# Editing a minibinder against a bacterial DNA polymerase beta domain

A lone tyrosine stands on the helical face of this target, a DNA polymerase beta domain protein region from bacteria. Aspartates lie beside it, and methionine, valine and leucines form a greasy strip along the same helix. The binder is a helical miniprotein of 93 residues. All structures and binding effects described here come from computation, and none has been measured.

Target sequence: MTPSIESDPILRAFLERIASVRPLIKRIVLFGSRARGTHRSDSDYDVLLVVSRKDDALLDVLYDAVMDVLLEHGRLVSLKVFPEREFSRLQSLRSPFMEHVNREGVLIG

Starting binder: QLGPNQLRMALEYLRRRTSGALARILGAPNPRPKLERFERKLDRIERLVERAIEAAEEEDGDDAEERLAFLEEIRRRIAMARAAAADIRELLQ

The predicted pose of the binder on its target:
């Protein structure tokens, strides 16, 4: 993980706000322009979460965190949330989306 | 100023809250502070939406009209969320 990603205040704020559900999250992967380093200053943060199960209590915390970061920092953490089984299926299909994630994704948690 | 993806996220957040997430506050520990935090977030979302509406009203063209329609839908969702929060506040008395 590059120093700029490690110190990014938006990613730190998001990770802090989801700490209560961290045990339910298997992987947190930054992808897209911010992972590639081709982003504009106002670009979204594309974040993939692989979770044990996609339940309502987990999603409540995740959407609260996204909104809090948007309101406090003016930036969107754009989530793709997959249960582990569905993520494995997408990997096996080698969709264009998964090719981007595999090529450029940065594990951040 | 909110971009299209940010507006879509705000709408999804509000839709989620009005479809059941607020009711889950009743069963949670310390429900009053959680409701208060949500209401403060709603105030901030509303201010951003109102500023975005004012900006779109200054613009001409079909893009501005489409953005206004989307912002008005978000405003309607804010009103629904306020009503739901008021109902939950009454239940917590």
């Amino acid at each position: 993980m590059t120093p700029s990603i490690e110190s990014d205040p938006i990613l730190r704020a998001f990770l802090e706000r989801i700490a209560s559900v961290r045990p339910l999250i298997k992987r947190i992967v930054l992808f897209g322009s911010r992972a590639r380093g081709t982003h504009r200053s106002d670009s979204d943060y594309d974040v993939l979460l692989v979770v044990s199960r996609k339940d309502d209590a987990l999603l409540d915390v995740l959407y609260d965190a996204v909104m809090d970061v948007l309101l406090e920092h003016g930036r969107l953490v754009s989530l793709k949330v997959f249960p582990e089984r569905e993520f494995s299926r997408l990997q096996s299909l080698r969709s264009p989306f998964m090719e981007h994630v595999n090529r450029e994704g940065v594990l951040i948690g | 100023q909110l971009g299209p993806n940010q507006l879509r996220m705000a709408l999804e957040y509000l839709r989620r809250r009005t479809s059941g997430a607020l009711a889950r506050i009743l069963g949670a520990p310390n429900p009053r502070p959680k409701l208060e935090r949500f209401e403060r977030k709603l105030d901030r979302i509303e201010r951003l939406v109102e500023r975005a509406i004012e900006a779109a009203e200054e613009e001409d063209g079909d893009d501005a009209e489409e953005r206004l329609a989307f912002l008005e839908e978000i405003r309607r969702r804010i009103a629904m969320a306020r009503a739901a929060a008021a109902d939950i506040r009454e239940l917590l008395q």

In the starting model, the binder's helix 1 runs along the target's Tyr63, Val66, Met67 and Leu70 and reaches the loop residues Asp44 and Gly74. Helix 2 meets the target's Asp56 and Asp60, while helix 3 covers its Asp64, Met67, Asp68 and Leu71. Every replacement is made in the binder, and each trial is compared with the running best, initially the starting design.

## Trial 1: Gln6Arg and Arg16Phe

With Gln6Arg and Arg16Phe, the design underperforms in silico. Arg6 keeps glutamine's packing on the target's Leu70 and its hydrogen bond to the Gly74 backbone. It adds a bond to the Asp42 backbone, but brings positive charge near the target's Arg75. Phe16 still packs on the target's Leu59 and Tyr63, yet cannot form arginine's salt bridges to Asp56 and Asp60. Either the repulsion or the lost bridges could be responsible.

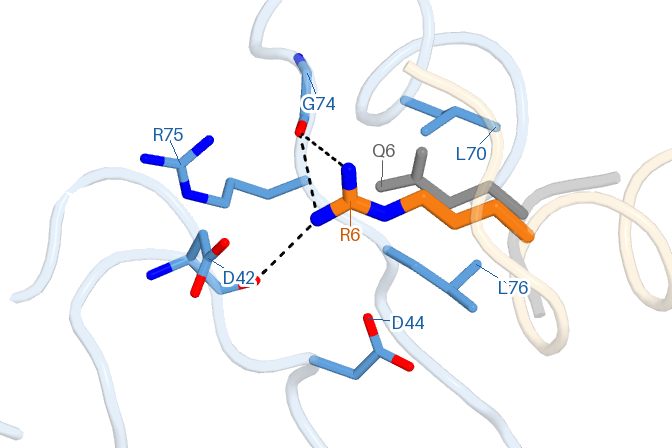
Gln6Arg near the target's Leu70, Gly74 and Arg75, with the old side chain gray, the new one orange and target residues blue. Each close-up shows one of several predicted models, with close polar atoms joined by dashes; a bond that most other predictions lack is treated as absent in the text.

## Trial 2: Met9Trp and Lys41His

The pairing of Met9Trp and Lys41His underperforms the running best in silico. Trp9 retains methionine's contacts with the target's Tyr63, Val66 and Leu76 and adds Met67. His41 keeps its packing, but trades lysine's salt bridges to the target's Asp64 and Asp68 for a hydrogen bond to Asp68. Histidine is mostly uncharged, which may outweigh any extra packing, though neither replacement is isolated.

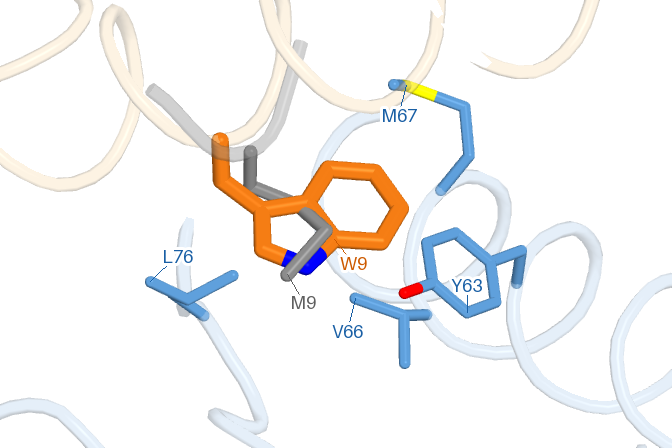
Met9Trp among the target's Tyr63, Val66, Met67 and Leu76.

## Trial 3: Asn5Leu

Asn5Leu underperforms by a wide margin in silico. The binder's asparagine hydrogen-bonds to the target's Asp44, whereas leucine only grazes Asp44 and Leu76. Farther along helix 1, Glu12 leaves the target's Tyr63 and Arg16 loses its bridge to Asp60. The two side chains are similar in size, so the polar amide appears to be what secures this end of the helix.

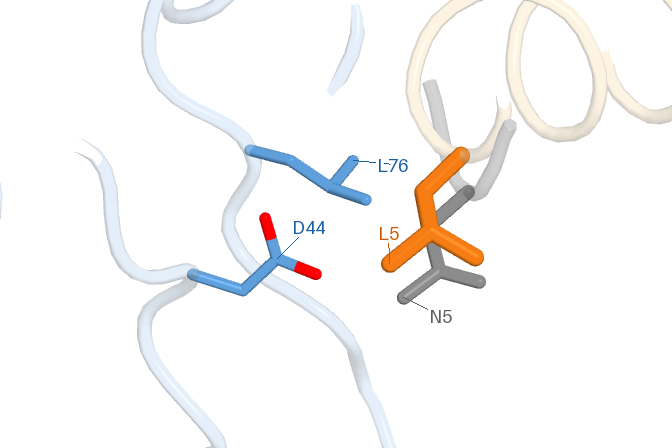
Asn5Leu beside the target's Asp44 and Leu76.

## Trial 4: Leu26Lys and Leu48Val

Together, Leu26Lys and Leu48Val heavily underperform in silico. Position 26 has no lasting target contact with either side chain, and Val48 actually packs on the target's Leu71, which the leucine only brushed. The binder's Arg16 loses its bridge to Asp60, but the contacts explain little. Perhaps these leucines support the binder's own fold.

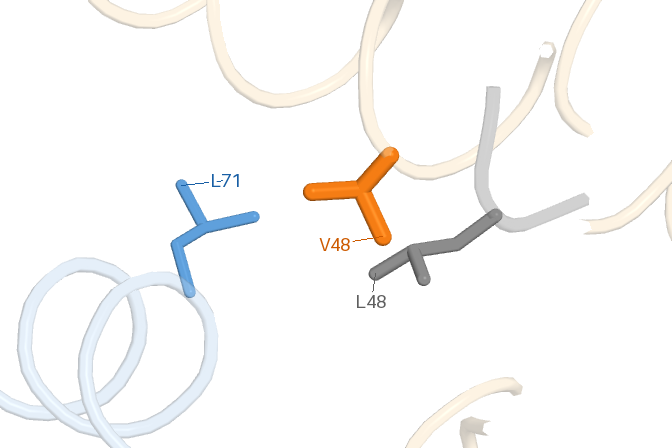
Leu48Val next to the target's Leu71.

## Trial 5: Ala21Pro

In silico, Ala21Pro falls far short of the running best. Both side chains make only glancing contact with the target's Asp60. Elsewhere, the binder's Arg24 lets go of Asp56, and its Gln6 loses the bond to the Gly74 backbone. Proline restricts the backbone and lacks an amide hydrogen, so it may disturb how helix 2 presents Arg24.

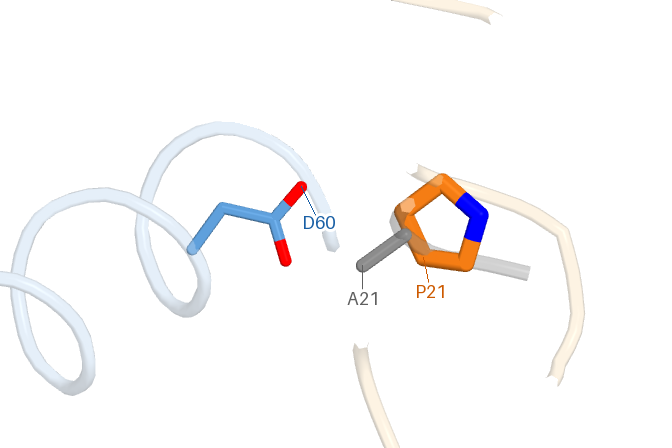
Ala21Pro near the target's Asp60.

## Trial 6: Lys41Gln

On its own, Lys41Gln underperforms badly in silico. Lysine bridges the target's Asp64 and Asp68 while its hydrocarbon stem lies on Met67 and Leu71. Glutamine manages a hydrogen bond to Asp68 and packing on Leu71, giving up the rest. Taken with His41, this suggests that the position needs a long, positively charged side chain.

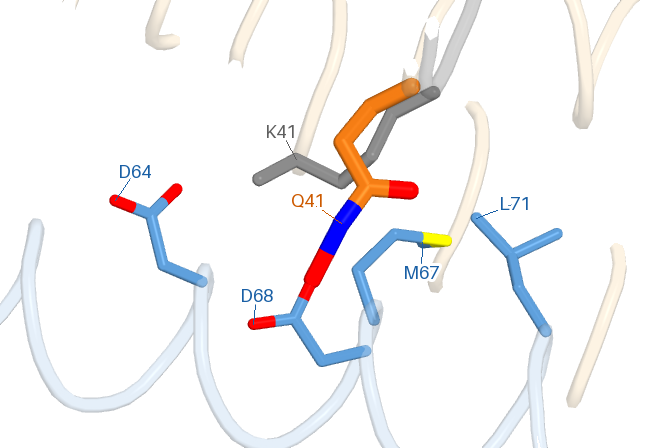
Lys41Gln facing the target's Asp64, Met67, Asp68 and Leu71.

## Trial 7: Arg17Trp and Arg44Ile

Combining Arg17Trp with Arg44Ile gives a design that greatly underperforms in silico. Trp17 exchanges a salt bridge to the target's Asp64 for a hydrogen bond and packing on Asp64 and Met67. Ile44 hardly reaches the target's Leu71, where arginine both packed and bonded to the backbone.

The binder also shifts position. Its Tyr13 picks up the target's Val66, Leu76 and Ser78, while Asn5 and Gln6 lose their holds on Asp44, Leu70 and Gly74. Those losses plausibly matter, but which replacement causes the movement is unresolved.

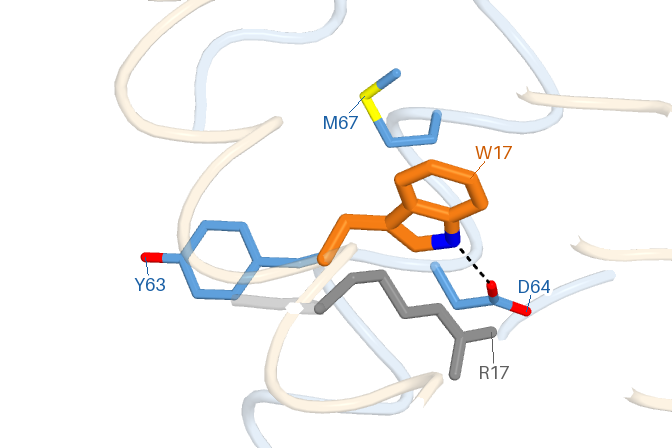
Arg17Trp by the target's Tyr63, Asp64 and Met67, with the old binder laid onto the new pose.

## Trial 8: Gln6Lys and Leu48Ala

The variant carrying Gln6Lys and Leu48Ala underperforms severely in silico. The prediction finds no reliable placement for it, so there are no new contacts to interpret. Originally, Gln6 engages the target's Leu70 and Gly74, and Leu48 skims Leu71. An unwelcome charge near the target's Arg75 and weaker packing within the binder are both possible, but remain guesses.

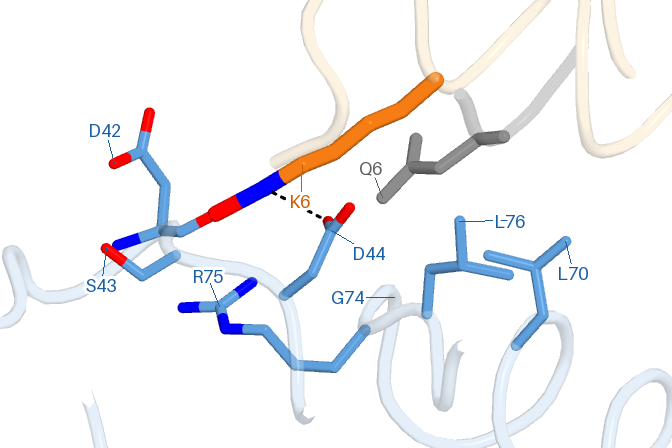
Gln6Lys with the target's Asp44, Leu70, Gly74 and Arg75.

## Trial 9: Ala10Ile

Ala10Ile outperforms the running best in silico. Alanine scarcely reaches the target's Met67, while isoleucine packs against both Met67 and Leu70. The larger hydrophobic side chain probably fills spare room over the greasy strip, and it costs no existing contact. Ile10 is carried forward in the new running best.

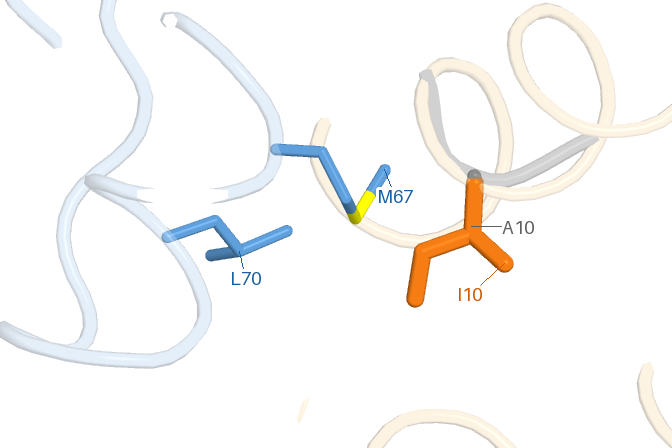
Ala10Ile against the target's Met67 and Leu70.

## Trial 10: Met9Gln and Arg24Phe

Adding Met9Gln and Arg24Phe makes the design underperform in silico. Gln9 stays on the target's Val66 and Leu76 but loses Tyr63, as do the binder's Tyr13 and Arg16. Phe24 makes no sustained contact where arginine bridged the target's Asp56 and Asp60. The binder's Arg17 picks up Asp60, evidently without making up the difference. Either replacement could contribute.

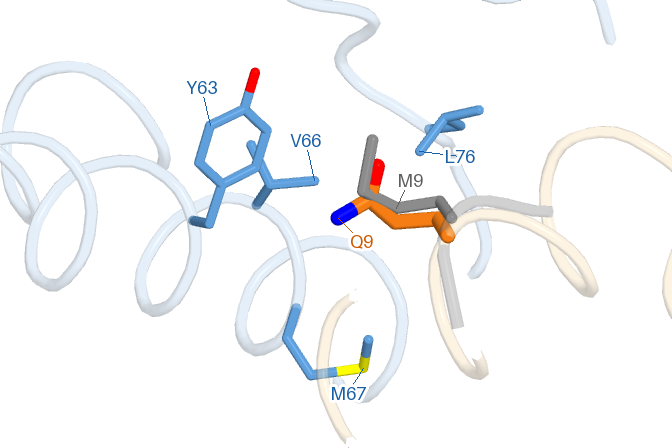
Met9Gln among the target's Tyr63, Val66, Met67 and Leu76.

## Trial 11: Arg44Trp

Arg44Trp performs about level with the running best in silico. Tryptophan gives up the hydrogen bond to the target's Leu71 backbone, but keeps packing on that residue and extends to Glu72. The bond therefore seems dispensable when a large side chain covers this spot. The running best keeps Arg44.

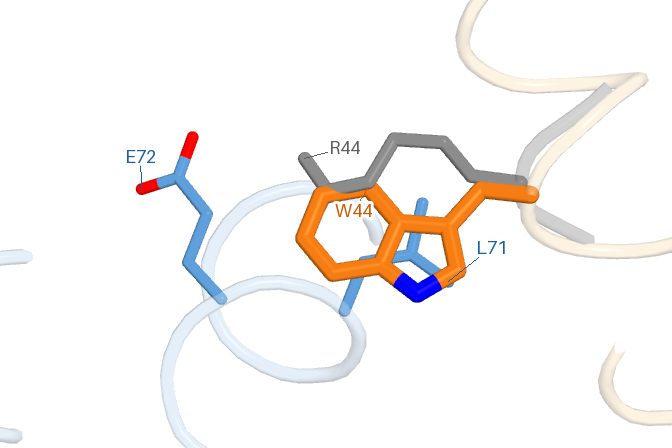
Arg44Trp beside the target's Leu71 and Glu72.

## Trial 12: Arg24Glu

The charge reversal Arg24Glu underperforms in silico. The salt bridges to the target's Asp56 and Asp60 disappear, and a negative charge now sits close to Asp60. Although the binder's Arg17 again engages Asp60, Tyr13 loses its bond to the target's Asp64, and Lys41 loses Asp64 and Met67. As with Phe24, the likely lesson is that this acidic patch prefers a positive partner.

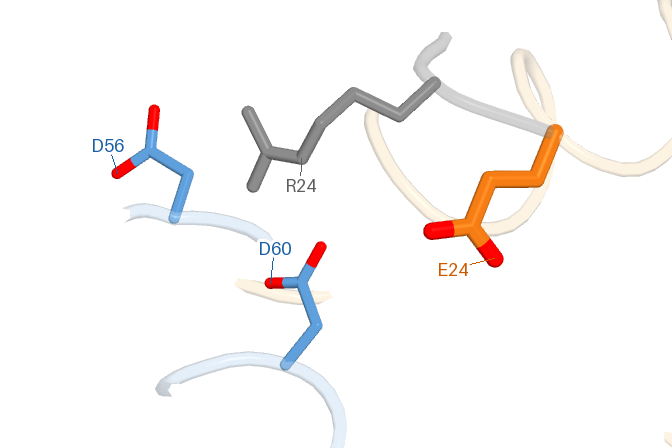
Arg24Glu opposite the target's Asp56 and Asp60.

## Trial 13: Gln6Asn

Measured against the running best in silico, Gln6Asn underperforms. Asparagine still packs on the target's Leu70, but the hydrogen bond to the Gly74 backbone is gone. It offers the same amide on a chain shorter by one carbon, so reach is the likely problem. Reach cannot be everything, since Arg6 kept that bond in a design that also underperformed.

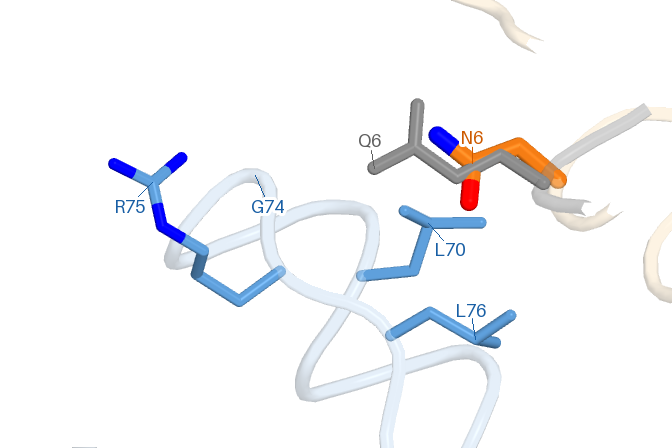
Gln6Asn near the target's Leu70, Gly74, Arg75 and Leu76.

## Trial 14: Tyr13Phe and Arg24Glu

Tyr13Phe with Arg24Glu underperforms sharply in silico. Glu24 again places like charge near the target's Asp60. Phe13 remains on the target's Asp64 and Met67, but loses the packing on Tyr63 and has no hydroxyl to bond with Asp64.

The drop is larger than with Arg24Glu alone, suggesting that Tyr13Phe adds its own cost. That hydrogen bond was also missing with Arg24Glu alone, however, so it may not be the whole explanation.

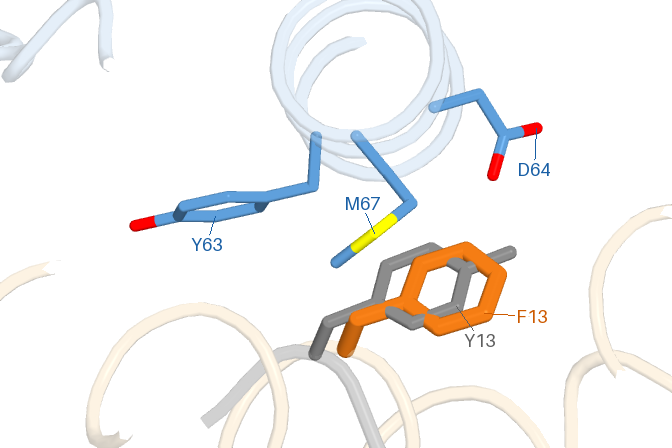
Tyr13Phe alongside the target's Tyr63, Asp64 and Met67.

## Trial 15: Arg17Tyr and Lys41Arg

With Arg17Tyr and Lys41Arg in place, the design outperforms in silico. Tyr17 swaps the salt bridge to the target's Asp64 for a hydrogen bond and packing. Arg41 preserves lysine's bridges to Asp64 and Asp68 and packs on both, keeping Leu71 but leaving Met67.

Arginine's broad, flat charged group may suit the paired aspartates, with tyrosine adding cover over Asp64. The credit cannot be divided, and both replacements join Ile10 in the running best.

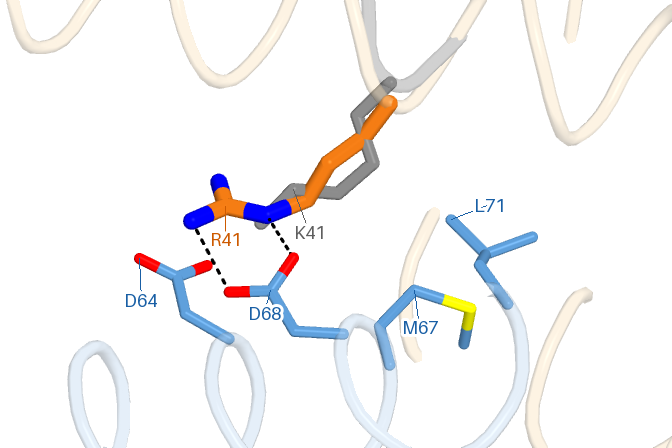
Lys41Arg facing the target's Asp64, Met67, Asp68 and Leu71.

## Trial 16: Arg16Lys and Ala21Leu

Arg16Lys plus Ala21Leu underperforms the running best in silico. Arg16 bridges the target's Asp56 and Asp60, bonds to the Asp56 backbone and packs on Leu59 and Tyr63, but lysine sustains none of this. Leu21 gains packing on Asp60, while the binder's Glu12, Tyr17 and Arg41 lose some of theirs. Charge alone may be insufficient at position 16, or the bulkier Leu21 may crowd it.

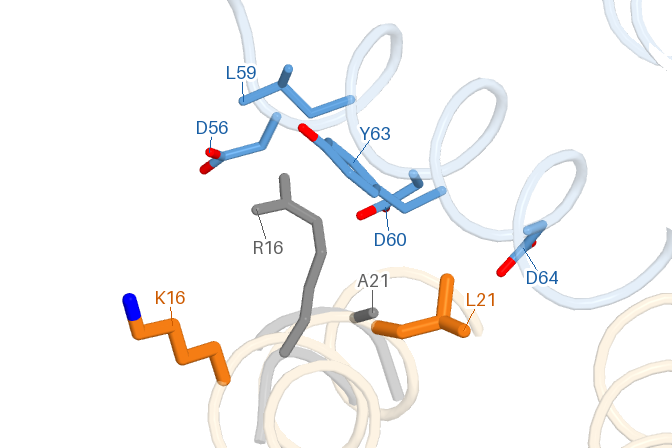
Arg16Lys and Ala21Leu near the target's Asp56, Leu59, Asp60, Tyr63 and Asp64.

## Trial 17: Ser19Pro and Gly27Glu

Ser19Pro and Gly27Glu leave performance essentially unchanged in silico. Neither position holds a target contact before or after. Elsewhere, the binder's Tyr17 gains Tyr63 and Arg41 gains Met67, while Glu12 loses Tyr63 and Arg16 loses Leu59 and its bridge to Asp56. These shifts may roughly cancel, and neither replacement is kept.

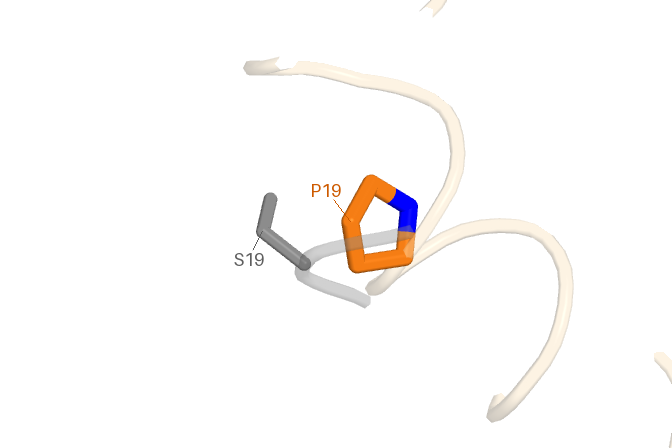
Ser19Pro, with no target residue close enough to be drawn.

## The resulting design

The overall best comes from trial 15 and carries Ala10Ile, Arg17Tyr and Lys41Arg. It far outperforms the starting design in silico, and its interface is predicted with confidence.

Final binder: QLGPNQLRMILEYLRRYTSGALARILGAPNPRPKLERFERRLDRIERLVERAIEAAEEEDGDDAEERLAFLEEIRRRIAMARAAAADIRELLQ

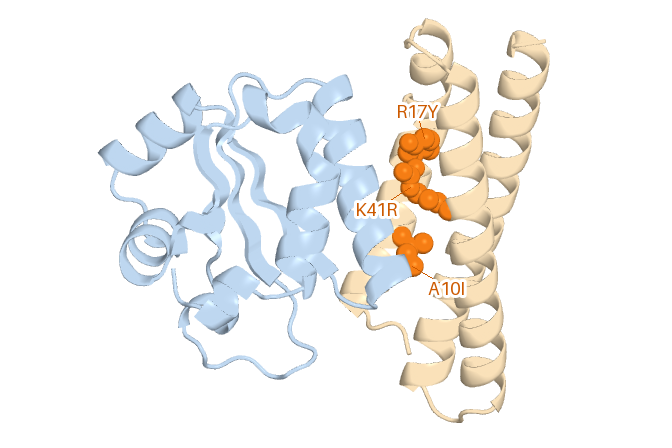
The whole final complex, with the target pale blue, the binder pale orange and side chains that differ from the start as orange spheres.

## What this target wants from a binder

The predictions favor hydrophobic packing along the target's helix. Ile10 on Met67 and Leu70 is the clearest gain, alongside Met9 on Tyr63, Val66 and Leu76, and Ile45 on Met67 and Leu71. Binder position 44 accepts either arginine or tryptophan over Leu71.

For the target's aspartates, the models favor long, positive side chains: Arg16 and Arg24 at Asp56 and Asp60, and Arg41 at Asp64 and Asp68. Tyr13 and Tyr17 each offer Asp64 both a ring and a hydroxyl, though Tyr17 and Arg41 are supported only as a pair. At the loops, the preference is for neutral amides of the right length, with Asn5 meeting Asp44 and Gln6 meeting the Gly74 backbone.

The predictions argue against removing the positive charge at binder position 41, reversing it at 24, putting leucine at 5 or proline at 21, and shortening Gln6. With less certainty, because the evidence comes from paired replacements, they also discourage positive charge at position 6, replacing Arg16 or Tyr13, and shrinking Leu48.